# Design review: a minibinder against EIICBA-Glc

The target was EIICBA-Glc from Eubacteriales, a component of the bacterial glucose phosphotransferase system. The sequence used may represent a single domain of the protein.

Target sequence: MLFFKKKKKDDAIEIKAYFEGTVLPLEKVNDPMFSDKLMGDGVAIEPDAGNLYAPVDGKVASIFDTKHAIGFVLDNGAEVLMHIGMDTVELNGEGFDLDVSVGDEVHAGELMGSIDLDFVKSKGKETVTPIVLTAMDEYKIEFVKTEGHVNIGDVLYKISK

Starting design, a 63-residue minibinder: MTAREKFLKKFLEQFIIQKKAVKKNPDSKTKKELYQFLAKMSASMTRKEFMELMKIAEEELKK

Predicted starting complex, target first:
Amino acid sequence: MLFFKKKKKDDAIEIKAYFEGTVLPLEKVNDPMFSDKLMGDGVAIEPDAGNLYAPVDGKVASIFDTKHAIGFVLDNGAEVLMHIGMDTVELNGEGFDLDVSVGDEVHAGELMGSIDLDFVKSKGKETVTPIVLTAMDEYKIEFVKTEGHVNIGDVLYKISK
Amino acid sequence: MTAREKFLKKFLEQFIIQKKAVKKNPDSKTKKELYQFLAKMSASMTRKEFMELMKIAEEELKK
């Protein structure tokens, strides 16, 4: 009886590495919108390779026209924003090849597309990619890994109510 | 005013409306709408443009 009620408190949703690369604290992102946590809290990955994987079990809630920002909605109602690179809106979708659409269900570790990192850098843009929990008032974040190398499937942080 | 400046001004005006709505009624719906709008702003403009809009908005919200 008591142990089953504790299972409800362990329903945290895991956010997992969406690039192979180096995870870093959000404070170290060179964009005050992220480093000052204006929309919420999270981490970022500096990718080593351009294959992009789903960070979570959830639904694709939005894909911006320029393909550089993807919103997810989770089963507990939490919303997570992935912003691929910095100032990458200016690339007008060049270098971004997404295989998912708004409304698709995704599962953590599923390939979602590829980003041409060399192209992005050739245009003078940073590739560091934050992933943030928005609307923090209703949710708690627990960080698992905020520094060092990550592989697809590594847990970065957990979201609970 | 240029087309880009008009575009950014519309975001600024809507951001101020959303911030005021949260201030008047800070419930989960108004906050969620604000964060959804912030996500749209961040994806719609450069770092420099966003920071300038936020500076202007903070000054307007003090009034």

The site on the target combined a hydrophobic surface (Met33, Phe34, Leu38, Met39, Phe64, Ala69, Leu81 and Ala135) with His68, His83 and several acidic residues, including Asp87, Glu90, Glu126 and Asp137. The binder met it with its second helix, the following loop and the start of its third helix.

All structures and outcomes here are computed predictions, and none comes from an assay. Each step was compared with the template, meaning the best design up to that point.

## 1. Positions 35 and 43

Alanine in place of Tyr35, together with valine in place of Ala43, was predicted to improve binding, and this design became the template.

Both positions lay in the binder's second helix. Ala35 still packed against the target's Met39 and Ala135, so those contacts did not require a ring. Val43 kept the alanine's contact with target Phe64 and its backbone hydrogen bond to His68, and also reached Ala69 and Leu81. The branched side chain probably filled hydrophobic space that a methyl group had left open, although neither substitution was tested alone. Nearby, binder Ser42 gained a backbone hydrogen bond with target His83, and binder Lys32 exchanged a salt bridge to Glu79 for packing on Ala135.

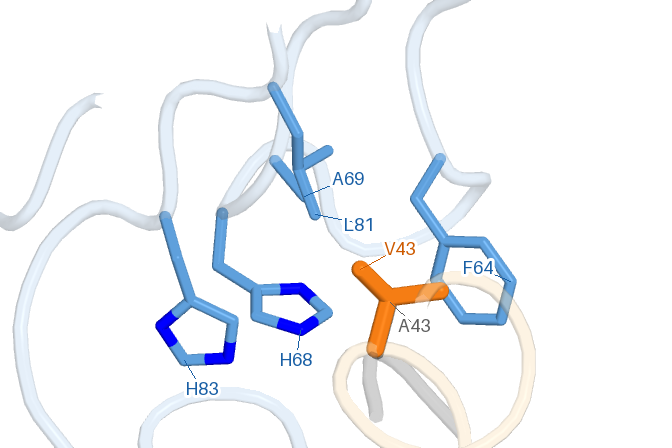
Valine in place of binder Ala43 near target Phe64, His68, Ala69, Leu81 and His83, with the old side chain gray, the new one orange and target residues blue. In every panel, a dashed line is a polar contact in that particular model; only those that persist from model to model count as bonds in the text.

## 2. Positions 44 and 46

With tyrosine in place of both Ser44 and Thr46, the modelled interface deteriorated sharply, and the template was kept.

Ser44, at the end of the second helix, had only grazed the target's Phe64 and Val89. Thr46, in the loop, had packed against target Asp87 and Glu90. The variant could not be placed reliably on the target. Two large rings may have crowded this turn, but their separate effects were unknown.

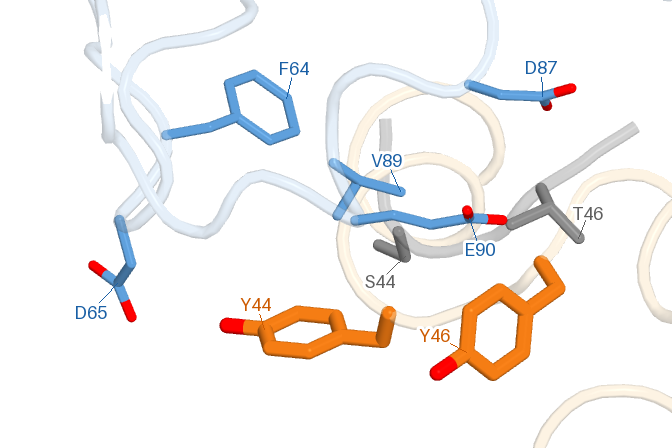
Tyrosines in place of binder Ser44 and Thr46, with target Phe64, Asp65, Asp87, Val89 and Glu90.

## 3. Positions 42, 44 and 50

Alanine in place of both Ser42 and Ser44, with valine in place of Phe50, came out ahead in the prediction. All three substitutions were carried forward.

Ala42 retained the serine's packing on target Met33 and Met39 and its backbone hydrogen bond with His83, while Ala44 now rested against Phe64. Alanine favors helices and avoids burying a hydroxyl against a nonpolar surface, which may have helped at both positions. In the third helix, Val50 kept the contact with target Met33 but no longer reached the target's Leu38. The binder's own Leu38 shifted from target Met39 to Met33. The gain could be credited only to the set.

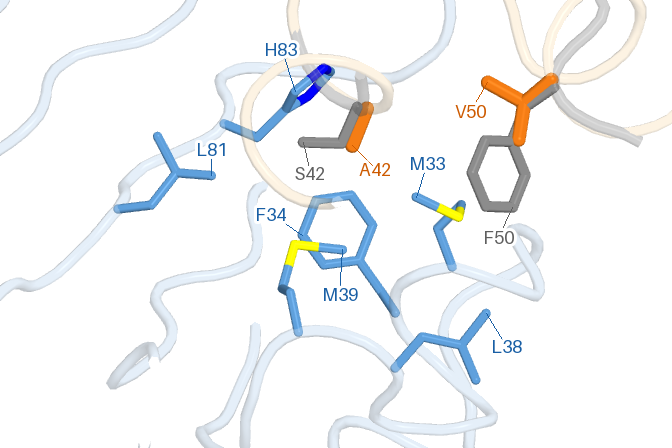
Alanine in place of binder Ser42 and valine in place of Phe50, with target Met33, Phe34, Leu38, Met39, Leu81 and His83.

## 4. Positions 32, 35 and 36

Arginine in place of Lys32, phenylalanine in place of Ala35 and asparagine in place of Gln36 were together computed to be unfavorable, and none was retained.

Arg32 kept the packing on target Ala135 and added a salt bridge to Glu138. Phe35 added target Leu38 to its contacts with Met39 and Ala135, and Asn36 remained at the fringe of Glu79. Binder Ala39, however, lost its packing on target Met39. The ring may have held this stretch of helix away from the surface, in which case the added contacts came at the expense of a close fit.

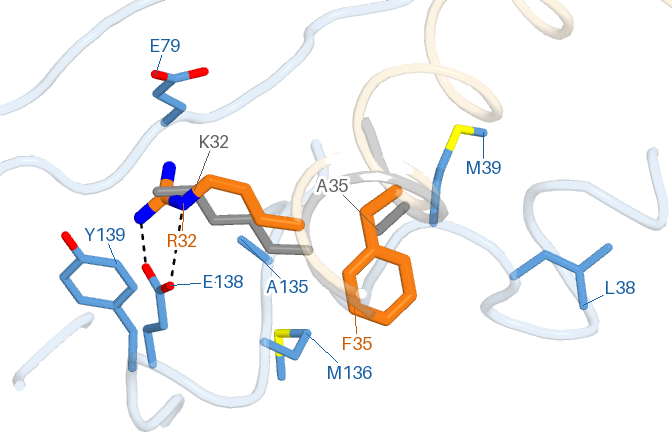
Phenylalanine in place of binder Ala35 and arginine in place of Lys32, with target residues including Leu38, Met39, Ala135 and Glu138.

## 5. Position 47

Leucine in place of Arg47 was predicted to impair binding severely and was not adopted.

At the start of the third helix, Arg47 had formed salt bridges with target Asp87 and Glu126, hydrogen-bonded to the backbone of Asn30, and packed on Asp31, Met86 and Asp87. It also had a backbone hydrogen bond with Asp87. Leucine offers neither a charge nor side-chain hydrogen bond donors, which probably explained why no dependable binding pose emerged.

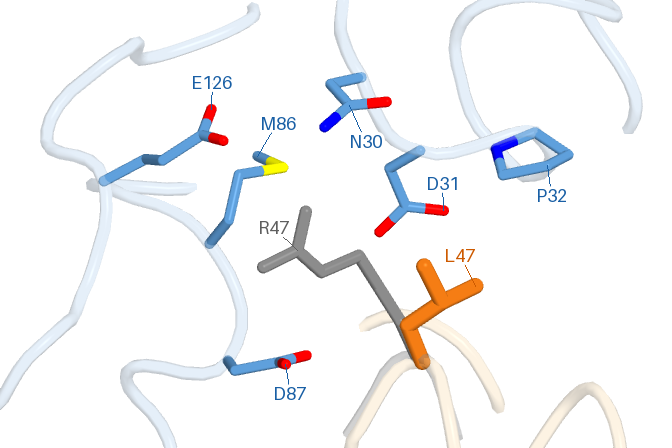
Leucine in place of binder Arg47, with target Asn30, Asp31, Pro32, Met86, Asp87 and Glu126.

## 6. Positions 32 and 50

The design with serine in place of Lys32 and proline in place of Val50 came out far behind in the prediction, leaving the template unchanged.

Lys32 had packed on target Ala135 and Val50 on target Met33, whereas the variant's position on the target was uncertain. Proline lacks a backbone amide hydrogen and could have distorted the third helix close to Arg47. The shorter, uncharged side chain at position 32 may also have contributed.

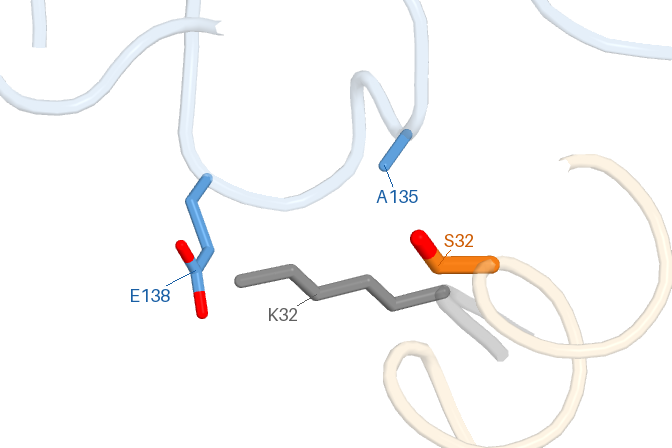
Serine in place of binder Lys32, laid onto the earlier design's pose, with target Ala135 and Glu138.

## 7. Position 63

Glutamine in place of Lys63 left predicted binding essentially unchanged, so the template stayed as it was.

This was the binder's last residue, and neither side chain made a persistent contact with the target. A charge away from the interface appeared to matter little.

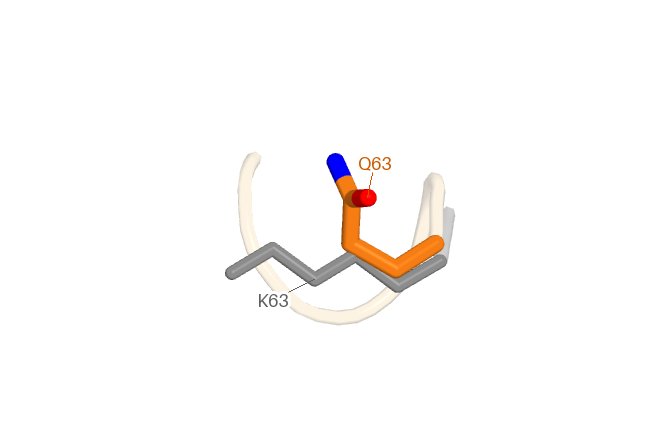
Glutamine in place of binder Lys63, with no target residue close enough to be drawn.

## 8. Position 46

Isoleucine in place of Thr46 was computed to be strongly unfavorable, and threonine was kept.

The threonine had sat against target Asp87 and Glu90, and without it the complex had no reliable arrangement. Isoleucine preserves the branching of threonine but replaces its hydroxyl with a larger hydrocarbon group, a likely poor match for acidic neighbors. A threonine just before a helix can also cap it, so the loop's shape may have suffered too.

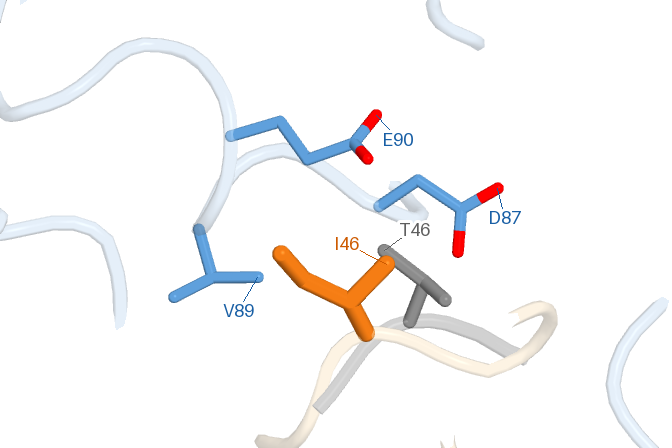
Isoleucine in place of binder Thr46, laid onto the earlier design's pose, with target Asp87, Val89 and Glu90.

## 9. Position 46

Leucine in place of Thr46 also came out far behind in the prediction and was dropped.

Again, no trustworthy pose replaced the one in which threonine packed on target Asp87 and Glu90. Moving the branch point outward did not help. Tyrosine, isoleucine and leucine are all larger and more hydrophobic than threonine, which suggested that this position suited a small polar residue.

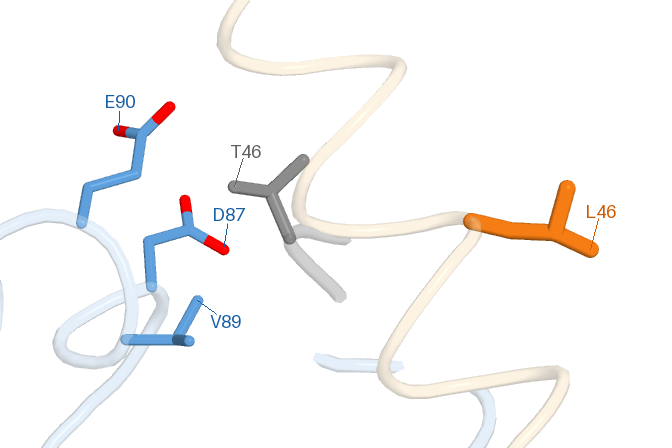
Leucine in place of binder Thr46, laid onto the earlier design's pose, with target Asp87, Val89 and Glu90.

## 10. Positions 38 and 45

The modelled interface deteriorated greatly with lysine in place of the binder's Leu38 and phenylalanine in place of Met45. Neither was carried forward.

The leucine had packed on target Met33 and Leu38, but lysine only brushed those residues and Met39. Phe45, like the methionine, made little contact with target Val89. Binder Ala35 and Ala39 lost their packing on target Met39, and Ala42 lost Met33. New salt bridges from binder Lys31 to Asp137 and Lys32 to Glu79 did not compensate. A charge beside the methionines plausibly loosened the helix, though a role for Phe45 could not be excluded.

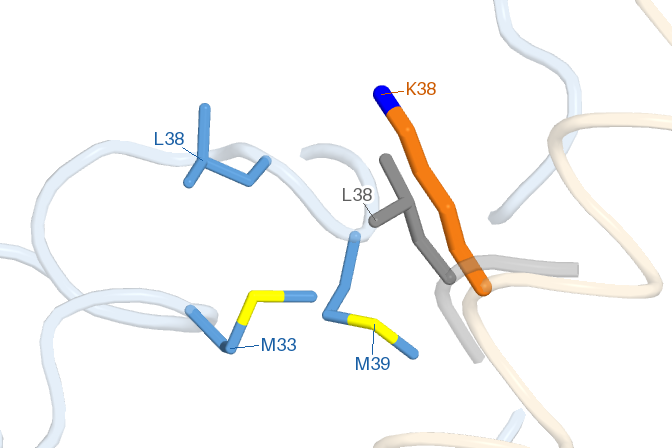
Lysine in place of binder Leu38, with target Met33, Leu38 and Met39.

## 11. Positions 35 and 36

Glycine in place of Ala35, combined with glutamate in place of Gln36, was predicted to impair binding, and the template was retained.

Alanine had packed on target Met39 and Ala135, while glycine kept only a glancing contact with Met39. Glycine also tends to destabilize helices. Glu36 put a negative charge near target Glu79, which the neutral glutamine had merely skirted. Lost packing, repulsion or both could have accounted for the result.

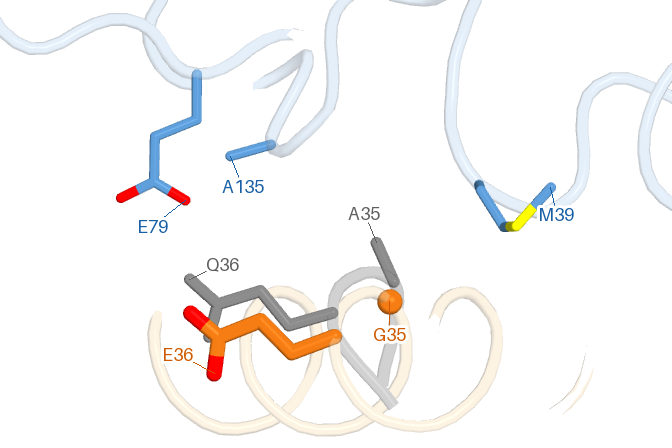
Glycine in place of binder Ala35 and glutamate in place of Gln36, with target Met39, Glu79 and Ala135.

## 12. Position 31

Glutamate in place of Lys31 came out behind in the prediction and was not kept.

In the template, this second-helix lysine was only marginally in touch with target Asp137, and the glutamate had no stable partner. So small a change in contacts explained little, but reversing the charge near an acidic patch may have been costly even at a distance.

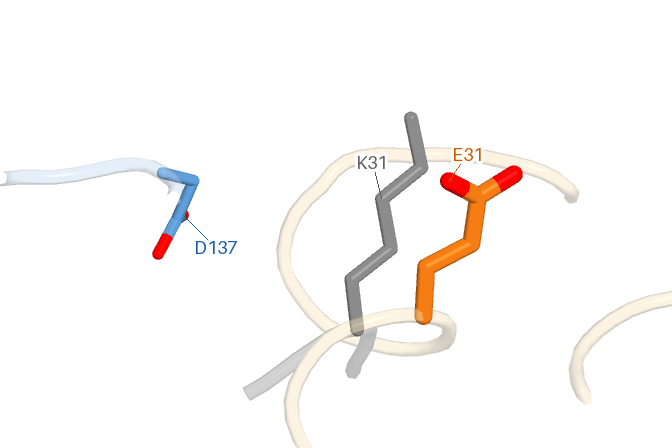
Glutamate in place of binder Lys31, with target Asp137.

## 13. Position 47

Asparagine in place of Arg47 was computed to be highly unfavorable, so arginine remained.

The variant had no convincing pose. Asparagine can donate hydrogen bonds, but it is neutral and probably too short to span the target's Asn30, Asp87 and Glu126 as arginine had. Polarity alone appeared insufficient.

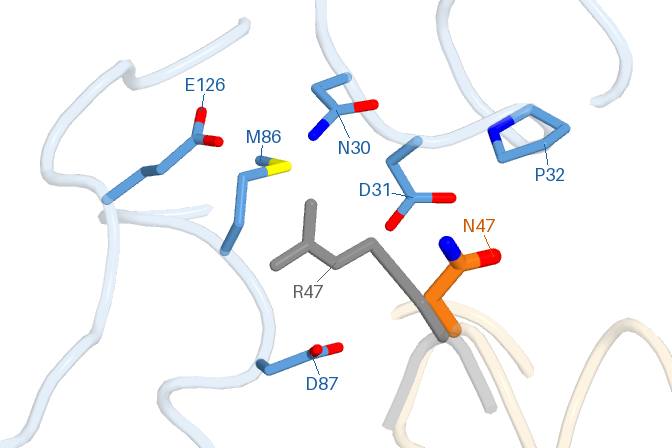
Asparagine in place of binder Arg47, with target Asn30, Asp31, Pro32, Met86, Asp87 and Glu126.

## 14. Position 47

With glutamate in place of Arg47, the modelled interface again deteriorated severely, and the template stood.

No reliable complex was obtained. The substitution removed the partner of target Asp87 and Glu126 and would have brought another carboxylate toward them. Hydrophobic, neutral polar and acidic replacements had all fared badly, pointing to a need for arginine's charge and reach.

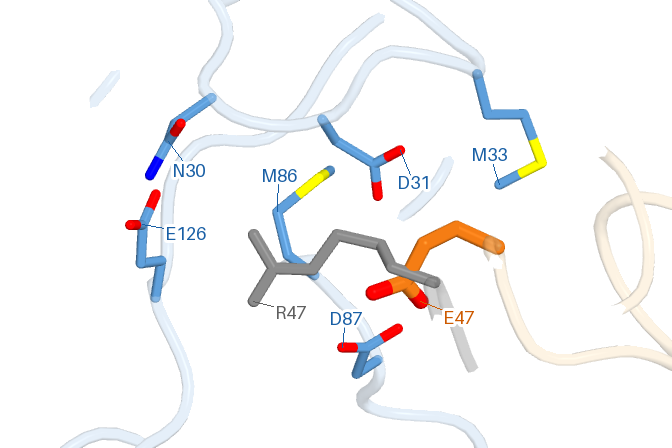
Glutamate in place of binder Arg47, with target Asn30, Asp31, Met33, Met86, Asp87 and Glu126.

## 15. Position 38

Asparagine in place of the binder's Leu38 was predicted to improve binding, and the variant became the template.

Asn38 preserved the packing on target Met33 and Leu38 and added a hydrogen bond to the backbone of target Leu38. Binder Met41 now packed on target Met33, and binder Ala42 reached Phe34. Since the substitution was made alone, the gain belonged to it. A compact, neutral amide apparently satisfied a backbone group while letting the helix settle closer, which the long, charged lysine of step 10 had not done.

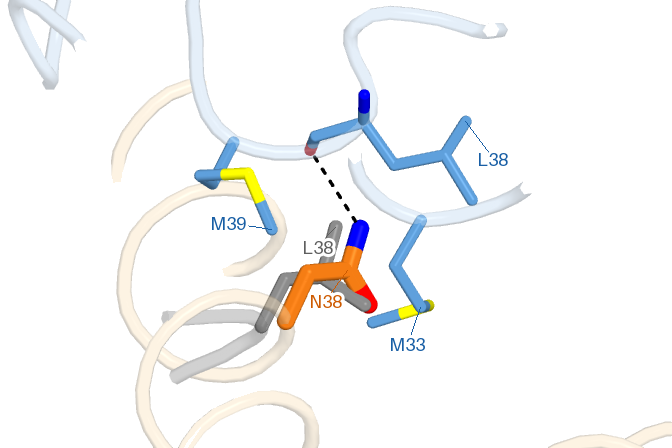
Asparagine in place of binder Leu38, with target Met33, Leu38 and Met39.

## 16. Position 31

Arginine in place of Lys31 made no appreciable difference to predicted binding and was not adopted.

The lysine had no lasting target contact in this template. Arginine formed a salt bridge with target Asp137, and binder Asn38 gained packing on Met39. Salt bridges at the edge of an interface compete with water and often add little. Together with step 12, this suggested that avoiding a negative charge mattered more here than forming an ion pair.

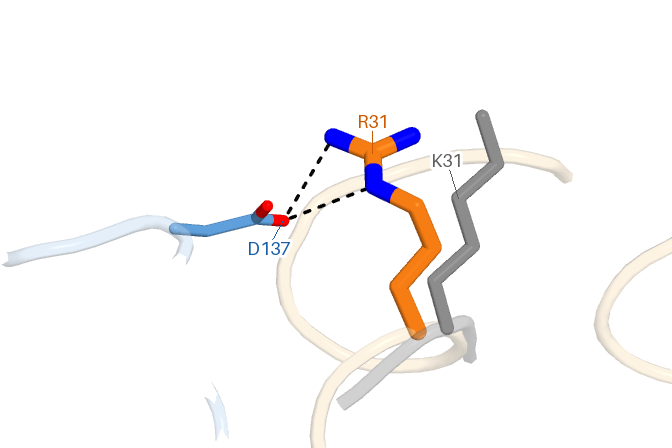
Arginine in place of binder Lys31, with target Asp137.

## The final design

The best design overall was that of step 15: MTAREKFLKKFLEQFIIQKKAVKKNPDSKTKKELAQFNAKMAVAMTRKEVMELMKIAEEELKK

It carried Ala35, Asn38, Ala42, Val43, Ala44 and Val50 as its substitutions. It came out far ahead of the starting design in the prediction, and its interface was modelled with confidence.

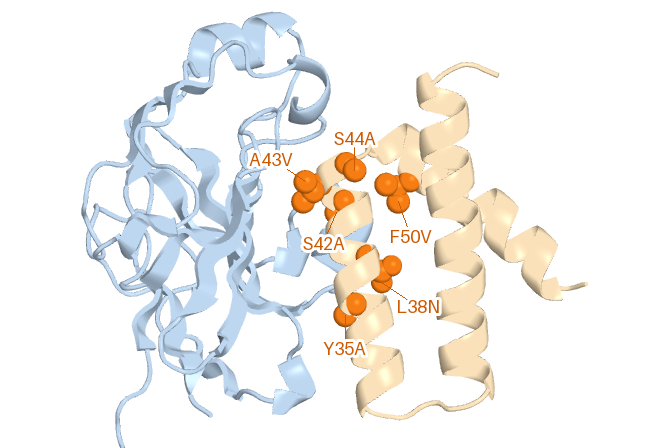
The whole final complex, with the target pale blue, the binder pale orange and the side chains that differ from the start shown as orange spheres.

## What the target wants from a binder

The predictions favored a helix lying close against the target's Met33 and Met39, with alanines at binder positions 35, 39 and 42. Asparagine at 38 supplied a hydrogen bond to the target backbone. Valine at 43 fitted against target Phe64, Ala69 and Leu81, with Ala44 beside Phe64, while binder Met41, Val50 and Met54 gathered around target Met33. Support for the substitutions at 35, 42, 43, 44 and 50 came only from combined steps.

On the acidic side of the site, the predictions favored arginine at binder position 47, engaging target Asp87 and Glu126, and the small polar threonine at 46. Every replacement tried at either position was strongly unfavorable in the models. At the other end, binder Lys32 packed on target Ala135 and paired with Glu138 in the final model, although added salt bridges in that region never accompanied a predicted gain.

The predictions argued against bulky hydrophobic residues at binder position 46 and a negative charge at 31 or 47. With less certainty, because other substitutions accompanied them, they also disfavored an aromatic ring or glycine at 35, glutamate at 36, lysine at 38, tyrosine at 44 and proline at 50.